# Recognising a YraN family protein with a nanobody

An arginine projects from a helix of the target, a YraN family protein from Coriobacteriia, and meets three acidic side chains of a nanobody. Structures and binding effects here are computed, not observed.

Target sequence: MADDLKTGDRMARAAMTTEPMAKKIAERYLASRGYEILARDWRCGGESVDIVAKDGDVAVLVDVAAGGGELGGEFAEVEAAADRLVRAAELFCDRFDIERGACRIDCLRFRLRDRDHATIRHYIGAGGVEPAC

Starting nanobody: QVQLVESGGGLVQSGDSLRLSCTASGRDVRPLFMGWYRQAPGKRRELVADIMDEDDIEYADSVKGRFTISRDNTKDTVYLQMNSLKPEDTAVYYCNALDEDFLSIYWGKGTQVTVSS

A model of the two together, with the target as the first chain:
Amino acid sequence: MADDLKTGDRMARAAMTTEPMAKKIAERYLASRGYEILARDWRCGGESVDIVAKDGDVAVLVDVAAGGGELGGEFAEVEAAADRLVRAAELFCDRFDIERGACRIDCLRFRLRDRDHATIRHYIGAGGVEPAC
Amino acid sequence: QVQLVESGGGLVQSGDSLRLSCTASGRDVRPLFMGWYRQAPGKRRELVADIMDEDDIEYADSVKGRFTISRDNTKDTVYLQMNSLKPEDTAVYYCNALDEDFLSIYWGKGTQVTVSS
């Protein structure tokens, strides 16, 4: 039985940037931008956040995704992800006694260009502000 | 077009050393960080090490103390010195780089490392 090559699932599994790798690369990208990583896979009150980081004095809740956007706009998907994180941001700020204005939601989106190349988009302040890039 | 070219893989015995290298070539690219991932048969690809500069290096726990990552002065070539190799280190080793443009991640084709017991 040839389980090595079969369908689009194998091609997707052979892609160079997967969700777990995207989260690791995202952490290194954020560090390269001067962010401090505070937590990974943070969970509270039924909410979860891929990365919690600090950008200067601002706490940043980061949602990471790879390979999305085949159909439908990436911007609309980013808005929906940011909306889902609003409650997580409220819980985070309450838990750590942080003013909501000192907490931000960002989205990082990886898009496969070919087997050996992906691009990153960083949506700073998603759900209410325009992407930084 | 940017390409990452790995070299240095091979078949060695347990306890041996190997040195991998990876060079970014093609158009004028300035990698912000470069690193190594590996994938053993039947396993997921995992981080081995990456480097931005000498003060900003990350290693997987399984290789700490045995592997050393370094970068040349031009910052377009990364090395992985692999000492005290174990059969568990057998994998295809892939180089990656995040271009300074911050829009592009590139991967190499991989180089096989096989460690016999």

Both chains are numbered sequentially, without an antibody numbering scheme. The arginine is target R28, met by binder D50, D56 and E58. Nearby, the binder's CDR3 loop runs along the target strand from H117 to I120. Each design makes its swaps in the reference, the best binder so far.

## I to L at position 105

Versus the starting reference, I to L at position 105 is predicted to bind better. This CDR3 residue keeps its backbone hydrogen bond to target A118 and still packs against I25 and F110. It gives up target I120, which binder L98 picks up. Leucine branches farther from the backbone, which may suit this hydrophobic patch. The design becomes the reference.

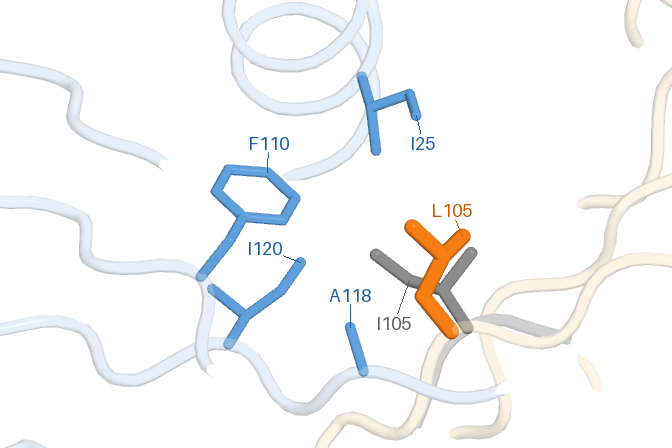
I to L at position 105 beside target I25, F110, A118 and I120, with the old side chain gray, the new one orange and target residues blue. In every panel, a dashed line is a polar contact in that particular model; the text follows the consensus of the predictions, so the two can differ.

## D to S at position 50, L to I at position 105

Introduce D to S at position 50 with L to I at position 105, and the result is a steep decline in predicted binding. In CDR2, serine hydrogen-bonds to target R28 but cannot replace aspartate's salt bridge. Isoleucine alone merely restores the starting design, so the lost charge probably deepens the fall.

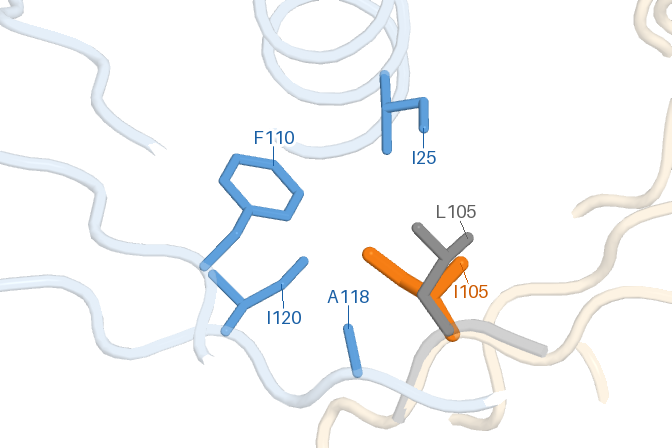
L to I at position 105, with target I25, F110, A118 and I120.

## N to P at position 96, Y to V at position 106

With N to P at position 96 and Y to V at position 106, the computed verdict is strongly destabilizing for binding. In the reference CDR3, N96 grazes target I25 and Y106 rests against H117. The variant has no reliable placement. Proline may distort the loop, or valine may cover the histidine poorly.

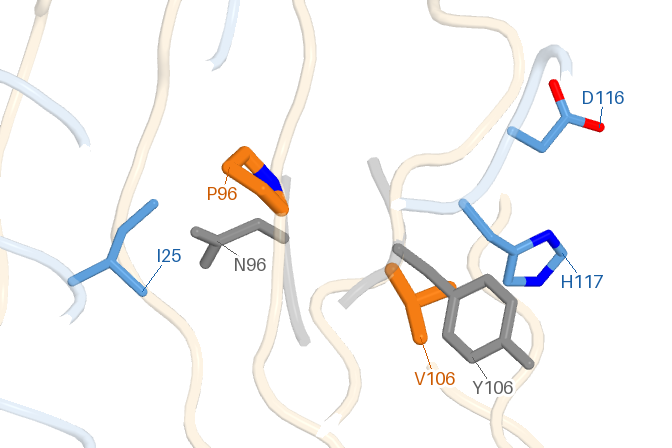
N to P at position 96 and Y to V at position 106, with target I25, D116 and H117.

## F to W at position 33

Predicted affinity after F to W at position 33 is greatly reduced. Like phenylalanine, this CDR1 tryptophan lies against target R28, and it adds a hydrogen bond to target S32. Binder M52, however, loses target R28 and A31, suggesting that the larger ring crowds its neighbour.

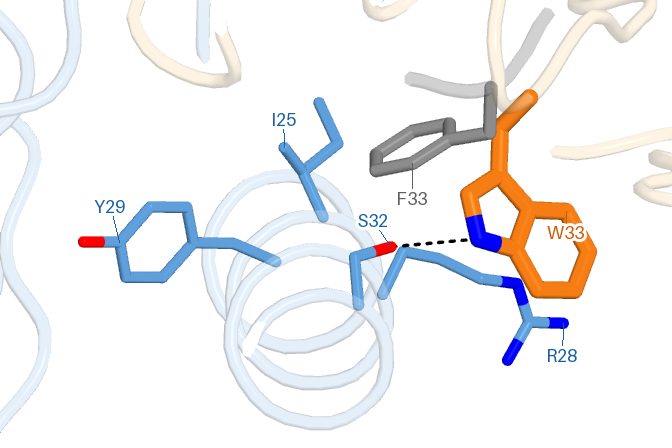
F to W at position 33, with target I25, R28, Y29 and S32.

## S to P at position 104

The calculation for S to P at position 104 gives much weaker binding. Serine hydrogen-bonds to target H117, between two CDR3 residues whose backbones pair with the target strand. Proline has no polar side chain and restricts the backbone, plausibly upsetting that pairing. No dependable complex emerges.

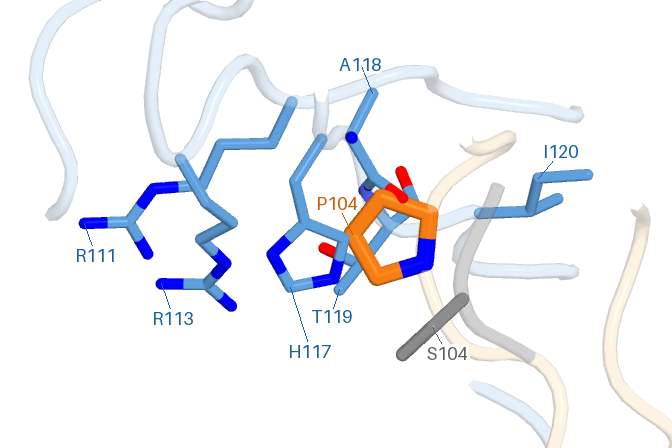
S to P at position 104, overlaid on the reference pose, near target H117, A118, T119 and I120.

## L to T at position 103

Against the reference, L to T at position 103 is expected to bind far worse. The backbone hydrogen bond to target I120 survives, but the shorter, more polar threonine leaves target Y29. Binder F102 takes up contact with target Y29 and R33, apparently a poor substitute, and binder E58 loses its salt bridge to R28.

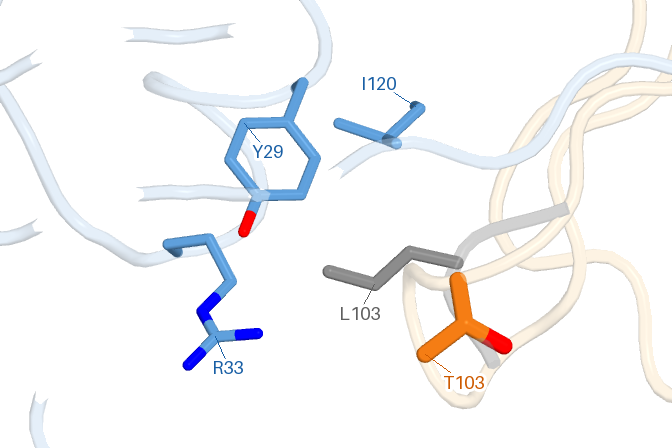
L to T at position 103, with target Y29, R33 and I120.

## F to G at position 33, I to P at position 57

Introduce F to G at position 33 with I to P at position 57, and predicted binding falls sharply, with no trustworthy pose. Glycine removes the ring that covers target R28. Binder I57 has no lasting target contact, but proline there could displace the flanking D56 and E58. Either swap may be responsible.

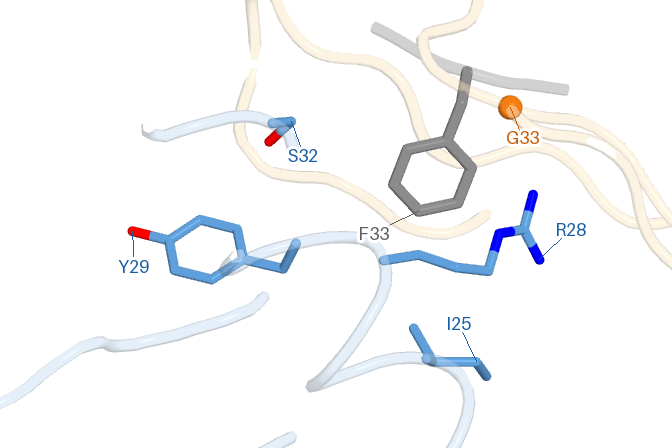
F to G at position 33, with target I25, R28, Y29 and S32.

## L to D at position 32

For L to D at position 32, the modelled effect on binding is heavily destabilizing. The CDR1 leucine only brushes target S32 and R33, and aspartate brushes S32 alone. Binder M52 also loses target A31. These small changes do not explain so large a drop.

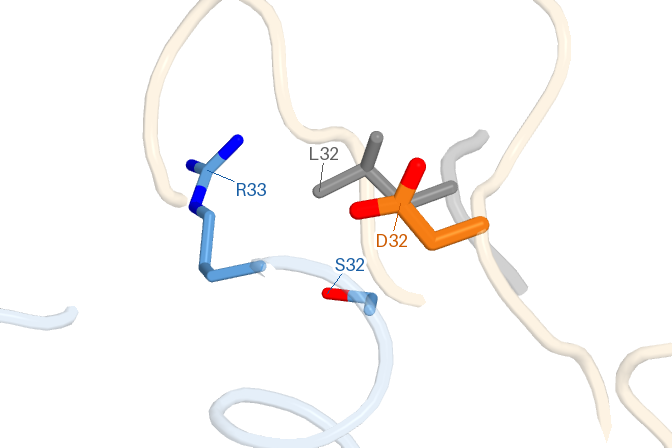
L to D at position 32, with target S32 and R33.

## F to N at position 33

Computed affinity after F to N at position 33 is far lower, and the binder finds no convincing placement. A small amide probably cannot replace the broad, nonpolar face that phenylalanine presents to target R28.

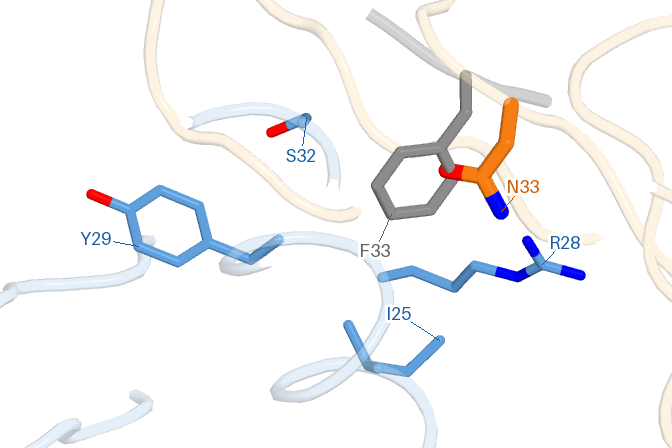
F to N at position 33, with target I25, R28, Y29 and S32.

## F to M at position 33, M to L at position 52

F to M at position 33 with M to L at position 52 computes to weaker binding. Methionine still reaches target R28, though without an aromatic face. In CDR2, leucine keeps target S32 but drops R28 and A31. New framework contacts with target M16 and T17 do not appear to compensate, and neither swap can be singled out.

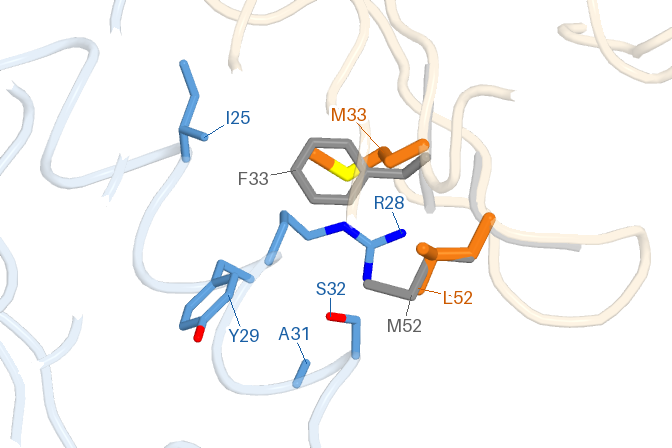
F to M at position 33 and M to L at position 52, with target I25, R28, Y29, A31 and S32.

## D to W at position 50

Compared with the reference, D to W at position 50 is predicted to bind far worse, and its pose is unresolved. Tryptophan removes a salt bridge to target R28 and adds considerable bulk. As with serine here, the missing negative charge is a likely cost.

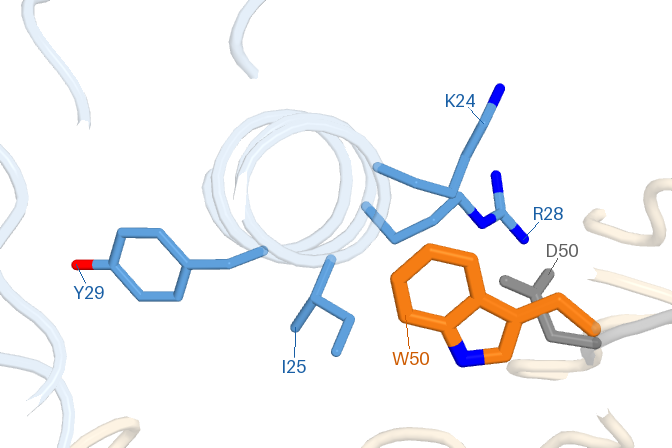
D to W at position 50, overlaid on the reference pose, with target K24, I25, R28 and Y29.

## S to E at position 104

Introduce S to E at position 104 and predicted binding improves. Glutamate, like serine, packs against target H117 and hydrogen-bonds to it, and its carboxylate may be the better partner for histidine. Elsewhere, binder F33 gains target I25, while framework R45 and Y94 add contacts with target M16. This design becomes the reference.

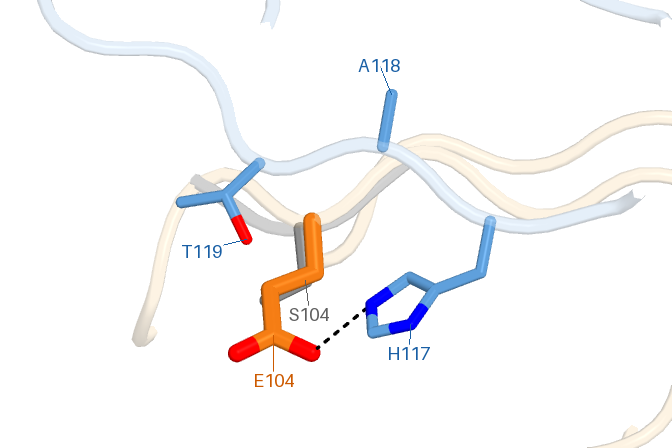
S to E at position 104, with target H117, A118 and T119.

## F to M at position 33, E to Y at position 58

With F to M at position 33 and E to Y at position 58, the predicted verdict is severely destabilizing, with no credible complex. One swap removes the ring against target I25 and R28. The other removes a CDR2 charge near R28, although E58 hardly touches it in this reference. Their separate costs are unknown.

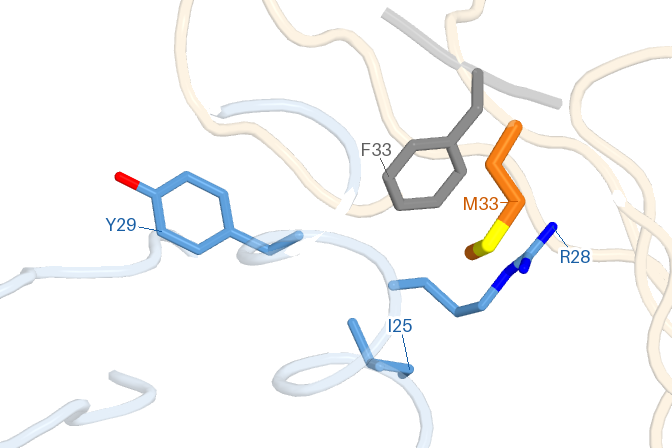
F to M at position 33, with target I25, R28 and Y29.

## M to D at position 52, E to S at position 104

Expected affinity after M to D at position 52 and E to S at position 104 is reduced. Aspartate touches target R28 without forming a salt bridge and loses target S32. Serine now only skims target H117, and the accompanying gains at I25 and M16 disappear. Undoing the glutamate swap may account for the decline, leaving aspartate's role unclear.

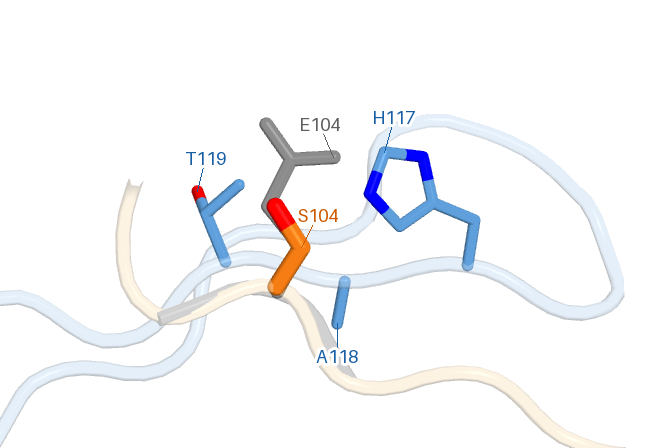
E to S at position 104, with target H117, A118 and T119.

## L to F at position 32

Modelling L to F at position 32 yields much weaker binding. Phenylalanine loses even leucine's faint contact with target S32. Binder R45 leaves target M16, D50 stops packing against R28, and W107 gains R115 and H117. Since aspartate also fares badly here, leucine may help to shape CDR1.

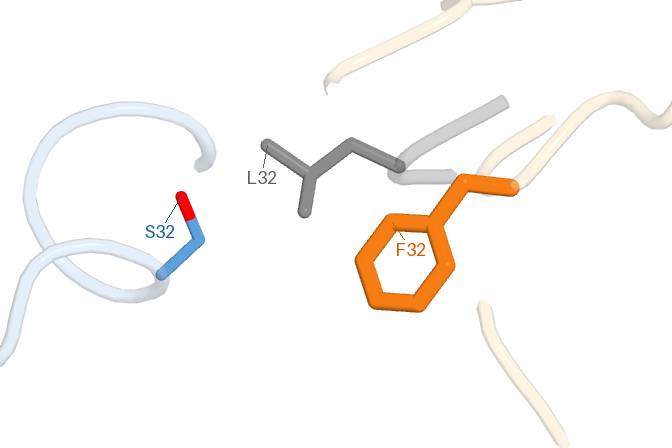
L to F at position 32, with target S32.

## D to P at position 28, M to L at position 52

Versus the reference, D to P at position 28 with M to L at position 52 is predicted to bind better. Binder position 28 makes no sustained target contact either way, though proline could stiffen CDR1. Leucine keeps target S32 and releases R28, while binder F33 gains target Y29. Leucine also appears in an earlier, weaker design, so neither swap earns the credit alone. Both enter the new reference.

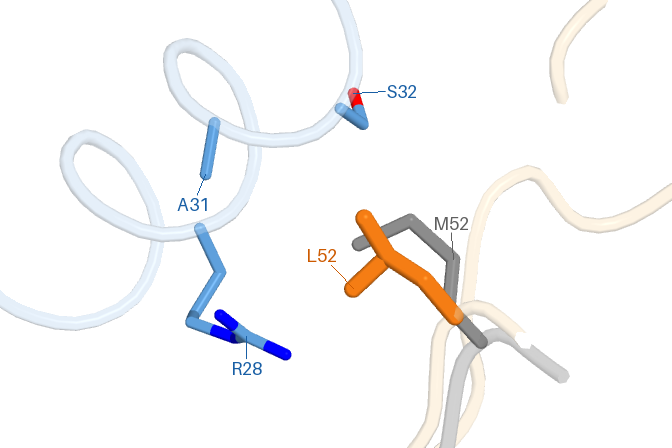
M to L at position 52, with target R28, A31 and S32.

## L to F at position 52

Introduce L to F at position 52 and computed binding declines steeply. Phenylalanine touches target R28 as well as S32, but binder F33 loses target Y29 and R45 loses its hydrogen bond to the M16 backbone. As with tryptophan at position 33, extra bulk near the arginine seems to disturb the fit.

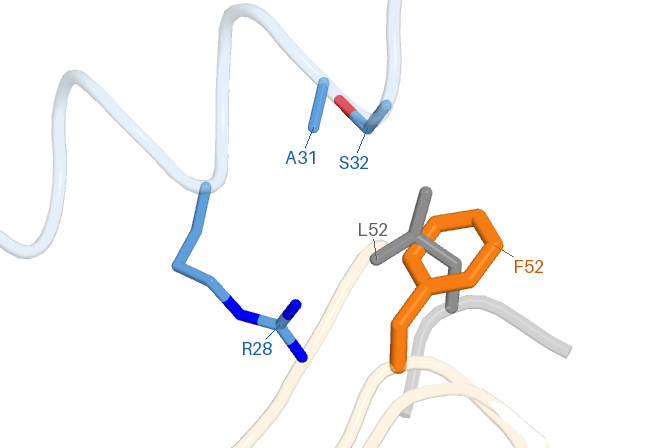
L to F at position 52, with target R28, A31 and S32.

## L to I at position 105

For L to I at position 105, the modelled verdict is destabilizing. Isoleucine keeps target I25 and the backbone bond to A118 but trades F110 for I120, which binder L98 loses. Leucine is again preferred, perhaps because it leaves I120 accessible to L98.

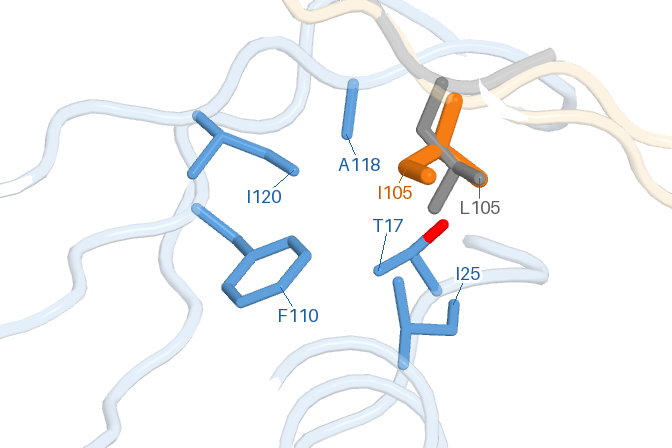
L to I at position 105, with target T17, I25, F110, A118 and I120.

## What this target asks of a binder

The best design carries D to P at position 28, M to L at position 52, S to E at position 104 and I to L at position 105. It is predicted to bind far better than the start, with a confidently modelled interface.

Final nanobody: QVQLVESGGGLVQSGDSLRLSCTASGRPVRPLFMGWYRQAPGKRRELVADILDEDDIEYADSVKGRFTISRDNTKDTVYLQMNSLKPEDTAVYYCNALDEDFLELYWGKGTQVTVSS

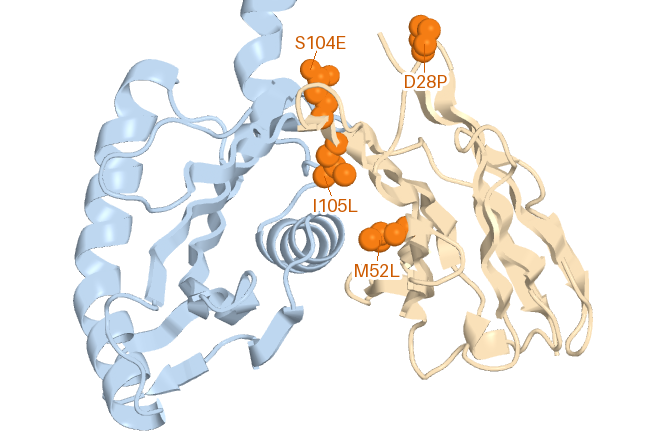
The final complex, with the target pale blue, the binder pale orange and the changed side chains as orange spheres.

Around target R28, the predictions favor the acidic binder residues D50, D56 and E58, with E58 also pairing with target K24. They favor phenylalanine at binder position 33, against R28 and Y29, and a medium-sized aliphatic residue at 52, against target S32. Leucine is preferred at binder position 32 despite its scant contact.

Along the target strand, they favor a CDR3 that pairs backbone to backbone, with L103 covering target Y29 and I120, E104 bonding to H117, and L105 resting on I25 and F110. Framework Y37, R45, Y94 and W107, never varied here, cover target M16 and M21.

The predictions argue against removing negative charge near target R28, enlarging the side chains at binder positions 33 and 52, making 33 or 103 small and polar, or placing proline within the paired stretch of CDR3.